# Design review: a minibinder against TonB2

The target is protein TonB2 from Burkholderiaceae, and the sequence used here may be a single domain of it.

Target sequence: MDLAAPKNVARLSCNIAQPDYPAMSRRRGETGTTLVKLTVGVSGKIESVALQKSSGSSRLDDAALDAVRSSACTPYKENGEAIRATATVPFVFSLND

The site is a face of beta strands with neighboring loops, which a 79-residue minibinder meets with its own four strands.

Starting binder: HGILLRKFLKMKEEGKKEVHIPIGNWSLWIYAYKKGRYTVLLFDENRYEEMKFTEEEAIRFLEALDEYLKERGLADLIQ

Backbone model:
Amino acid sequence: MDLAAPKNVARLSCNIAQPDYPAMSRRRGETGTTLVKLTVGVSGKIESVALQKSSGSSRLDDAALDAVRSSACTPYKENGEAIRATATVPFVFSLND
Amino acid sequence: HGILLRKFLKMKEEGKKEVHIPIGNWSLWIYAYKKGRYTVLLFDENRYEEMKFTEEEAIRFLEALDEYLKERGLADLIQ
Repeated sequence: MDLAAPKNVARLSCNIAQPDYPAMSRRRGETGTTLVKLTVGVSGKIESVALQKSSGSSRLDDAALDAVRSSACTPYKENGEAIRATATVPFVFSLND
Repeated sequence: HGILLRKFLKMKEEGKKEVHIPIGNWSLWIYAYKKGRYTVLLFDENRYEEMKFTEEEAIRFLEALDEYLKERGLADLIQ
């Protein structure tokens, strides 16, 4: 298992897309954890995607950011009302068993 | 059983491979990456701790975390 990320994140209504492990990163042994901050507006549109913590590799970070940008979101509802929602999504890139 | 352990056991009973549990500003993410083996990630905005556990180790960790939160009156942070 080379990559682990939550498919569903509490406090969001999103289907988080899984990134591809970049081939060059795999070849070069690049690993790490990227934290992405995602904000979804009341309409269900992604309002912001920000790198919260770098893995140490821009290649891995870009893969995680692209995955978040490709994710499908709907409005997050609390007590029946759509609210603007923000959460952190982790992406663990590892090359171990 | 504490709240965190119950959620983990429910994940297993339902045949799910992962659960994400908010704890205040922290998150606890548990993922079954192969039979009997789990990644447990405890993280907030600035840092994370990644642990790879057997099932027994995961149970012990969750029991300890449940007790830690209860002793400090923080169990209500678990969502």

On that face, the target presents nonpolar Leu35, Pro90 and Val92 alongside Thr33, Thr88, Gln52, Lys37 and Lys53. All structures and outcomes here come from computation, not from measurement. Each step changes the template, meaning the best design so far, and only improvements are carried forward.

## The sheet and its connecting loop

Step 1 puts serine in place of binder Phe43 and arginine in place of Tyr48. Phe43, on the third strand, rests on target Thr88 and Pro90, while Tyr48, on the fourth, meets target Thr33 and Lys53. The predicted verdict is a loss. The variant cannot be placed reliably, which suggests that at least one ring helps seat the binder.

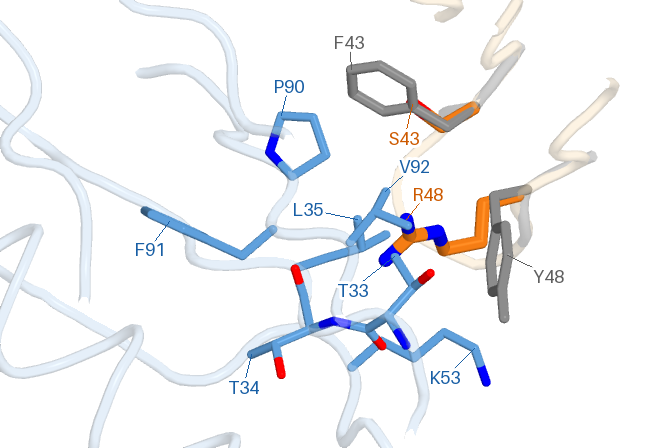
Serine in place of Phe43 and arginine in place of Tyr48, overlaid on the earlier pose, with old side chains gray, new ones orange and target residues, including Leu35, Lys53 and Pro90, blue. Only one of the repeated predictions is pictured each time, with dashes for its possible hydrogen bonds; a bond that most other predictions lack is treated as absent in the text.

Step 2 tries tyrosine in place of Asn46, a binder loop residue that grazes target Gln52 and Lys53. Carrying it, the binder is predicted to bind much like the template, which stays. The ring only brushes target Gln52, so it probably buries little surface.

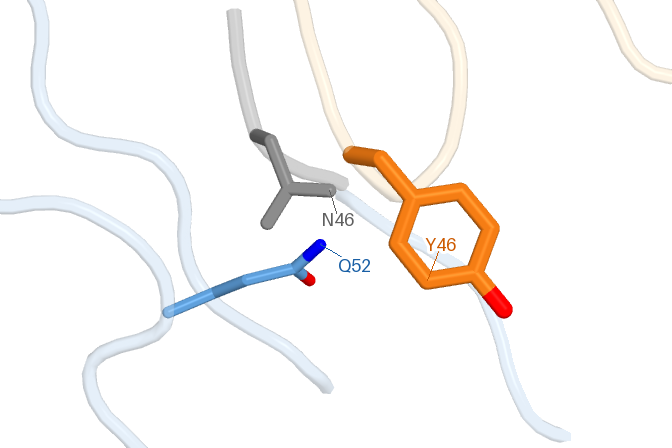
Tyrosine in place of Asn46, with target Gln52.

Step 3 puts phenylalanine in place of both Trp29 and Tyr31 on the binder's second strand. The former lies against target Ala4, Ala5 and Pro6, the latter against target Met1 and Ala4. This variant's predicted affinity is higher, and it becomes the template. Both rings keep those partners, with Phe29 adding target Pro90 and Val92, and Phe31 adding target Leu3 and Val92. Nonpolar rings plausibly suit this patch, though the step credits neither change alone.

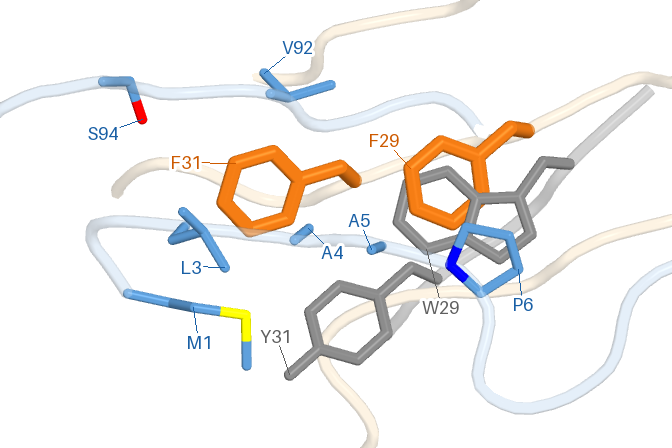
Phenylalanine in place of Trp29 and Tyr31, with target Met1, Leu3, Ala4, Pro6 and Val92.

Step 4 puts threonine in place of Glu50, which hydrogen-bonds from the binder's fourth strand to target Thr33. Engineered into the template, the change greatly loosens predicted binding. No dependable pose emerges, and threonine may simply be too short to make the bond.

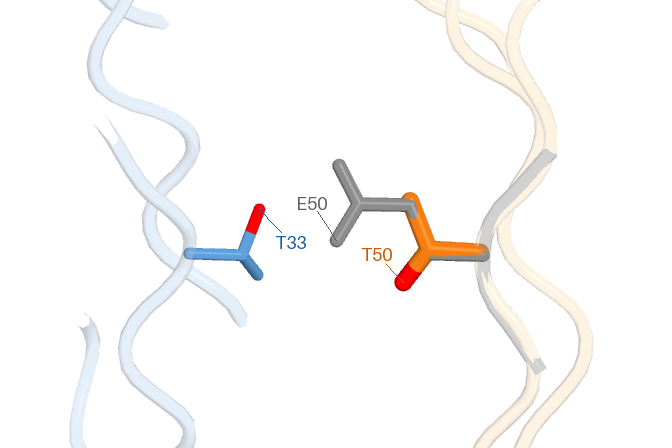
Threonine in place of Glu50, overlaid on the earlier pose beside target Thr33.

Step 5 puts leucine in place of Tyr33, a second-strand binder residue with a backbone hydrogen bond to target Asn96. The computed verdict is a large gain, and the change is kept. The leucine makes no lasting target contact, but the pose shifts. Binder Glu18 gains target Pro6 and a hydrogen bond to the Lys7 backbone, binder His20 trades target Pro6 for a bond to the Ala10 backbone, and binder Phe29 leaves target Ala4 and Ala5. The benefit appears indirect, perhaps arising from how the sheet settles.

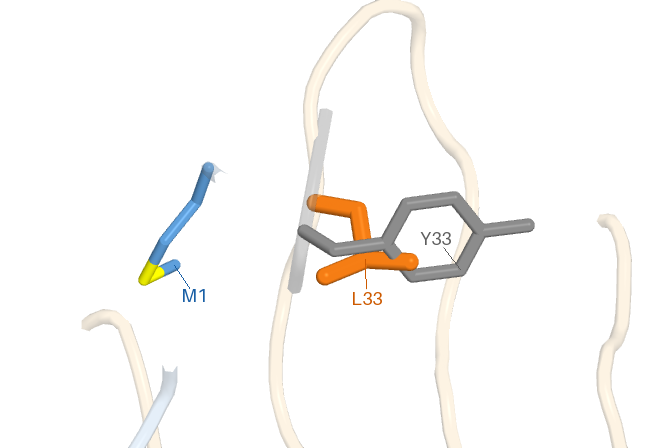
Leucine in place of Tyr33, with target Met1 and the old binder overlaid on the new pose.

## The third strand and its neighbors

Step 6 combines leucine in place of binder Pro22 with tyrosine in place of Leu41. The first-strand proline touches target Ala10, and third-strand Leu41 touches target Pro90. With both changes, the binder is expected to bind far worse than the template. Leu22 adds target Arg11, while Tyr41 moves to target Val92 and Thr33, hydrogen-bonding to the latter. Binder Tyr48 loses its own hold on that threonine, so the larger ring may displace a neighbor, although losing the proline could also matter.

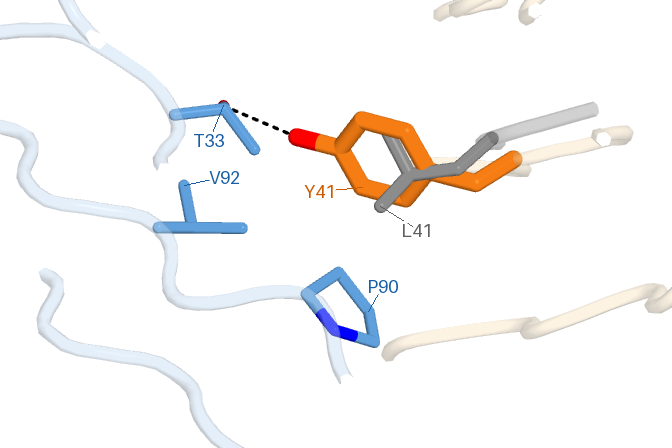
Tyrosine in place of Leu41, with target Thr33, Pro90 and Val92.

Step 7 puts lysine in place of binder Leu41 and leucine in place of Glu50, the respective partners of target Pro90 and Thr33. Modelled affinity is far lower than the template's, and no convincing pose is found. A charge on a nonpolar surface and a lost hydrogen bond are both plausible causes.

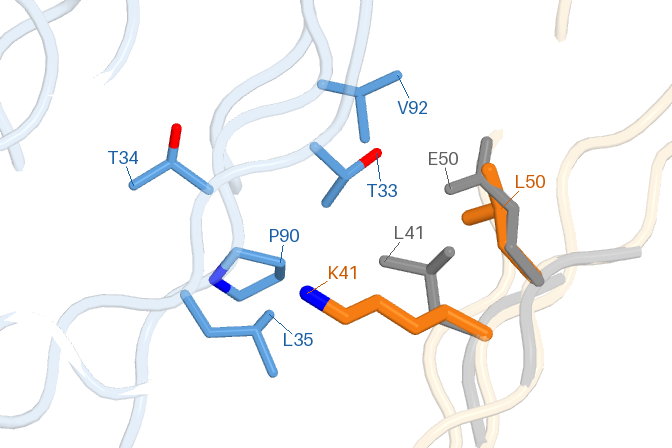
Lysine in place of Leu41 and leucine in place of Glu50, overlaid on the earlier pose near target Thr33, Leu35 and Pro90.

Step 8 tries asparagine in place of binder Phe43, which now covers target Leu35, Thr88 and Pro90. This single change sharply weakens predicted binding. The binder's placement becomes uncertain, probably because a small polar amide cannot supply the ring's broad nonpolar surface.

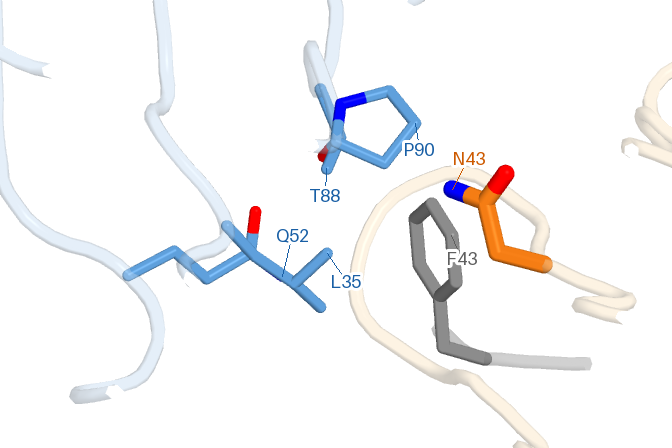
Asparagine in place of Phe43, with target Leu35, Gln52, Thr88 and Pro90.

Step 9 puts tyrosine in place of binder His20 and serine in place of Glu45. The first-strand histidine bonds to the backbone of target Ala10, and the loop glutamate forms a salt bridge with target Lys37. The predicted verdict is a heavy loss. The binder adopts a different pose, with Tyr20 on target Val92 and Ser45 bonded backbone to backbone with target Lys7. One or both original polar contacts may set its orientation.

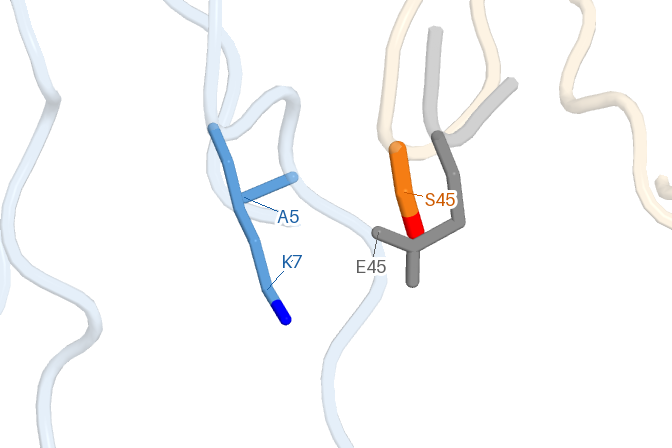
Serine in place of Glu45, with target Ala5 and Lys7 and the old binder overlaid on the new pose.

## Around target Pro90 and Ala10

Step 10 restores tryptophan in place of binder Phe29 and tyrosine in place of Phe31. Both phenylalanines touch target Pro6 and Pro90, the first also reaching Val9 and the second Ala4. Carrying the pair, the binder is predicted to bind worse than the template. In a shifted pose, Trp29 meets only target Pro90 and Tyr31 only target Val92, while binder Glu18 releases target Pro6 and Lys7. These contacts do not reveal which change is responsible.

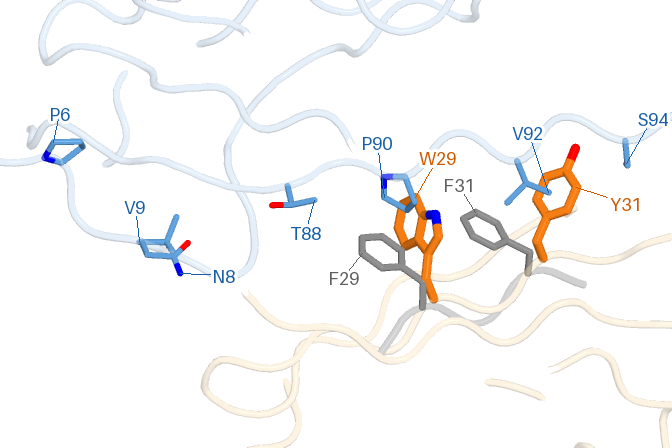
Tryptophan in place of Phe29 and tyrosine in place of Phe31, with target Pro6, Val9, Pro90 and Val92.

Step 11 puts methionine in place of binder Pro22, beside target Ala10, and tyrosine in place of binder Phe43, over target Leu35, Thr88 and Pro90. Computed affinity is far below the template's. Both new residues keep those partners, yet the pose shifts and contacts with target Pro6 and Lys7 are lost. Burying a hydroxyl or freeing the proline's backbone could be costly, but the contacts cannot settle it.

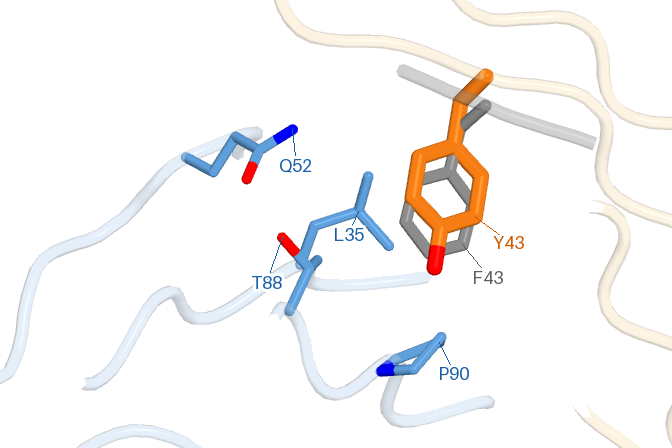
Tyrosine in place of Phe43, with target Leu35, Gln52, Thr88 and Pro90.

Step 12 puts tryptophan in place of binder Leu41 and histidine in place of Asp44. The leucine sits on target Pro90, and the loop aspartate has a backbone hydrogen bond to target Gln52. Built into the template, the pair greatly loosens predicted binding. No reliable pose results; the indole may crowd the interface, or the histidine may disturb the loop.

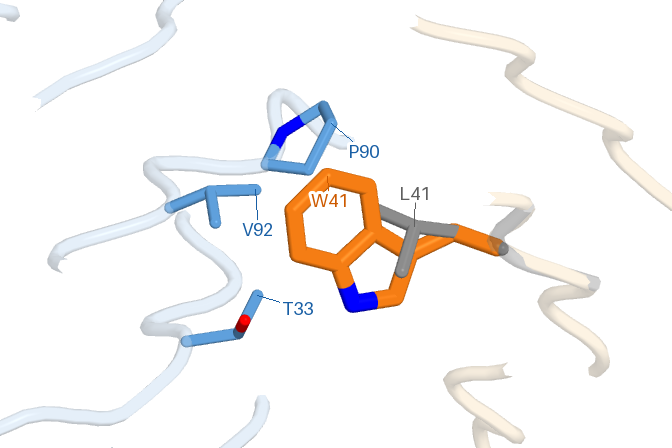
Tryptophan in place of Leu41, overlaid on the earlier pose near target Thr33, Pro90 and Val92.

Step 13 tries only tryptophan in place of binder Phe29, which contacts target Pro6, Val9 and Pro90. The predicted verdict is a gain, giving a new template. Trp29 keeps just target Pro90 as the pose shifts. Binder Glu18 lets go, and binder His20 swaps its bond to target Ala10 for a backbone bond to Arg11. Binder Lys34 and Thr39 reach target Asp97 and Val92, respectively. This design differs from the step 10 variant only at position 31, so phenylalanine is favored over tyrosine there, perhaps because a hydroxyl suits the nonpolar patch poorly.

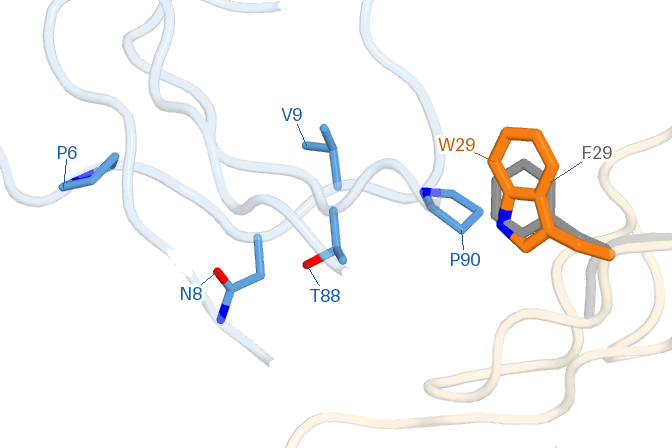
Tryptophan in place of Phe29, with target Pro6, Asn8, Val9, Thr88 and Pro90.

Step 14 puts tryptophan in place of binder Pro22 and glutamine in place of Lys34. The proline lies against target Ala10 and Arg11, the second-strand lysine against target Asp97. So changed, the binder is expected to bind far worse. Trp22 retains only target Ala10, Gln34 moves to target Asn96, and binder His20 loses its bond to target Arg11. Bulk may unsettle the first strand, or the lost positive charge may matter near the aspartate.

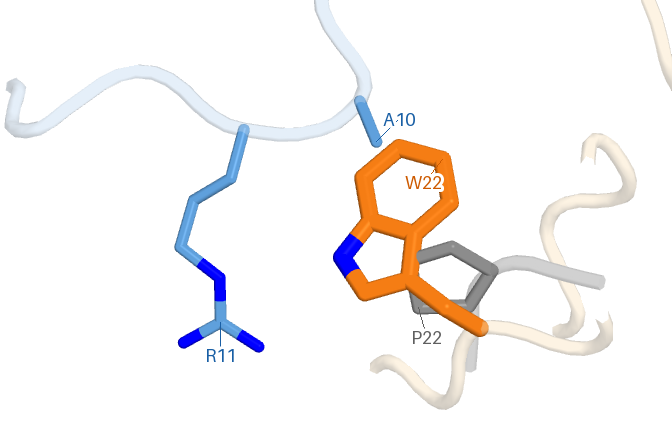
Tryptophan in place of Pro22, with target Ala10 and Arg11.

Step 15 puts glutamate in place of binder Phe43, still on target Leu35, Thr88 and Pro90. Predicted affinity is far lower than the template's, with no trustworthy pose. The change probably sacrifices packing while forcing a charge against a largely nonpolar surface.

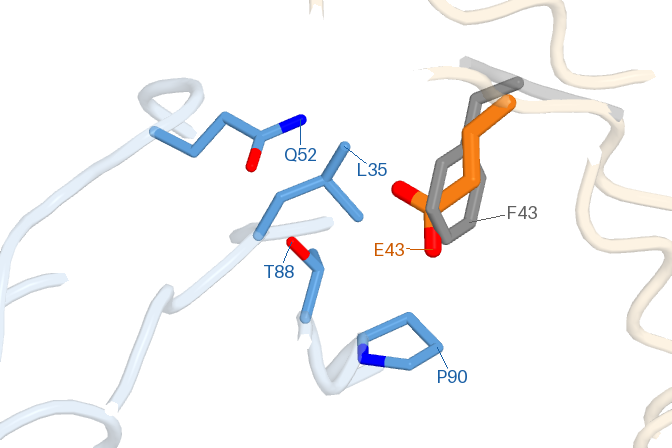
Glutamate in place of Phe43, overlaid on the earlier pose near target Leu35, Thr88 and Pro90.

## The sheet face and the binder's tail

Step 16 puts isoleucine in place of binder Thr39 and glutamate in place of Tyr48. The third-strand threonine contacts target Val92, and the tyrosine spans target Leu35 and Lys53. Together the changes loosen modelled binding. Glu48 forms a salt bridge with target Lys53 but leaves Leu35, Ile39 only skims target Val92, and binder Leu41 loses target Thr33. The new charge pair apparently cannot repay the lost packing.

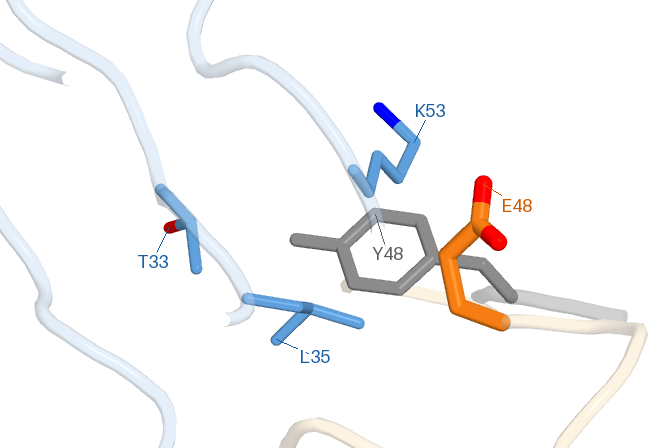
Glutamate in place of Tyr48, with target Thr33, Leu35 and Lys53.

Step 17 puts tyrosine in place of binder Trp29, on target Pro90, and tryptophan in place of the binder's terminal Gln79, which grazes target Ala10 and Arg11. The computed verdict is a loss. Tyr29 still meets target Pro90 and Trp79 settles on target Ala10, so the contacts offer no clear explanation.

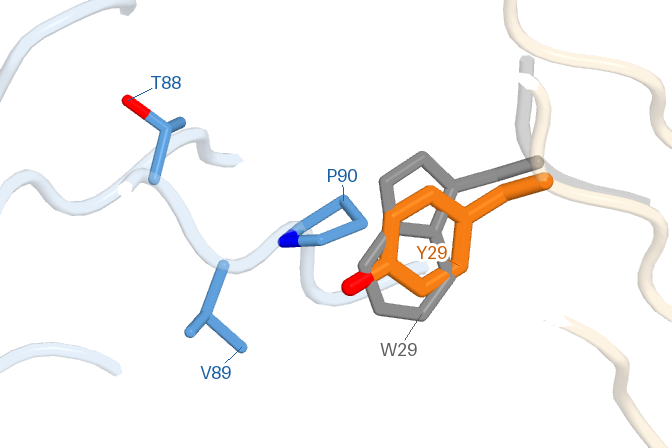
Tyrosine in place of Trp29, with target Thr88, Val89 and Pro90.

Step 18 tries glutamate in place of Ala75, a binder loop residue without persistent target contact. Carrying it, the binder is predicted to bind about like the template, which is retained. Binder Thr39 slips off target Val92, but the glutamate itself stays clear of the target, which likely explains the tolerance.

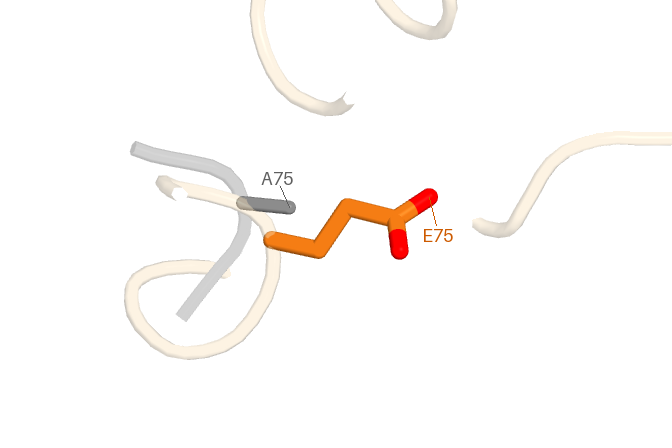
Glutamate in place of Ala75, with no target residue near enough to draw.

Step 19 puts isoleucine in place of binder Leu41 and phenylalanine in place of Tyr48. The leucine contacts target Thr33 and Pro90, the tyrosine target Leu35 and Lys53. Expected affinity is lower than the template's. Phe48 keeps those partners and adds target Thr33, whereas Ile41 only brushes target Thr33, Pro90 and Val92. Isoleucine's branching may fit less snugly, though the missing hydroxyl could contribute.

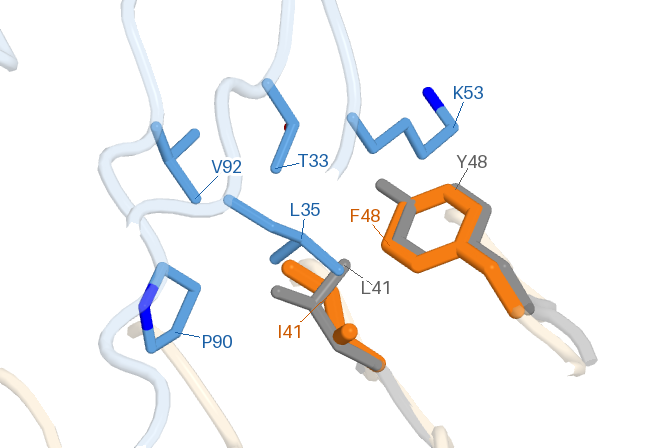
Isoleucine in place of Leu41 and phenylalanine in place of Tyr48, with target Thr33, Leu35, Lys53 and Pro90.

## The whole interface

The best design comes from step 13 and is predicted, with a confidently modelled interface, to bind far better than the start. Its net changes are phenylalanine in place of Tyr31 and leucine in place of Tyr33.

Final binder: HGILLRKFLKMKEEGKKEVHIPIGNWSLWIFALKKGRYTVLLFDENRYEEMKFTEEEAIRFLEALDEYLKERGLADLIQ

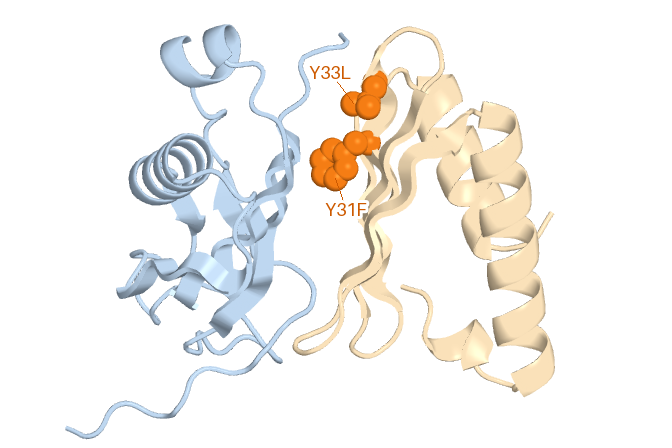
The final complex, with the target pale blue, the binder pale orange and side chains that differ from the start as orange spheres.

The predictions favor a nonpolar cluster of binder Trp29, Phe31, Leu41 and Phe43 around target Pro90. Evidence is strongest for Phe43, where asparagine or glutamate alone is very costly. In the final background, tryptophan is preferred to phenylalanine at binder position 29, and phenylalanine to tyrosine at 31. Leucine at 33 helps, apparently indirectly.

Around that cluster, the predictions favor binder Glu50 bonding to target Thr33, with threonine a poor substitute. They also support keeping binder Tyr48 across target Leu35 and Lys53, binder Glu45 paired with target Lys37, binder His20 and Pro22 beside target Arg11, and binder Lys34 beside target Asp97. These preferences, like that for Leu41, rest on combined changes and are less certain. The predictions argue against small polar or charged residues at binder position 43, bulky or charged ones at 41, replacing Pro22, and trading aromatic packing for a salt bridge.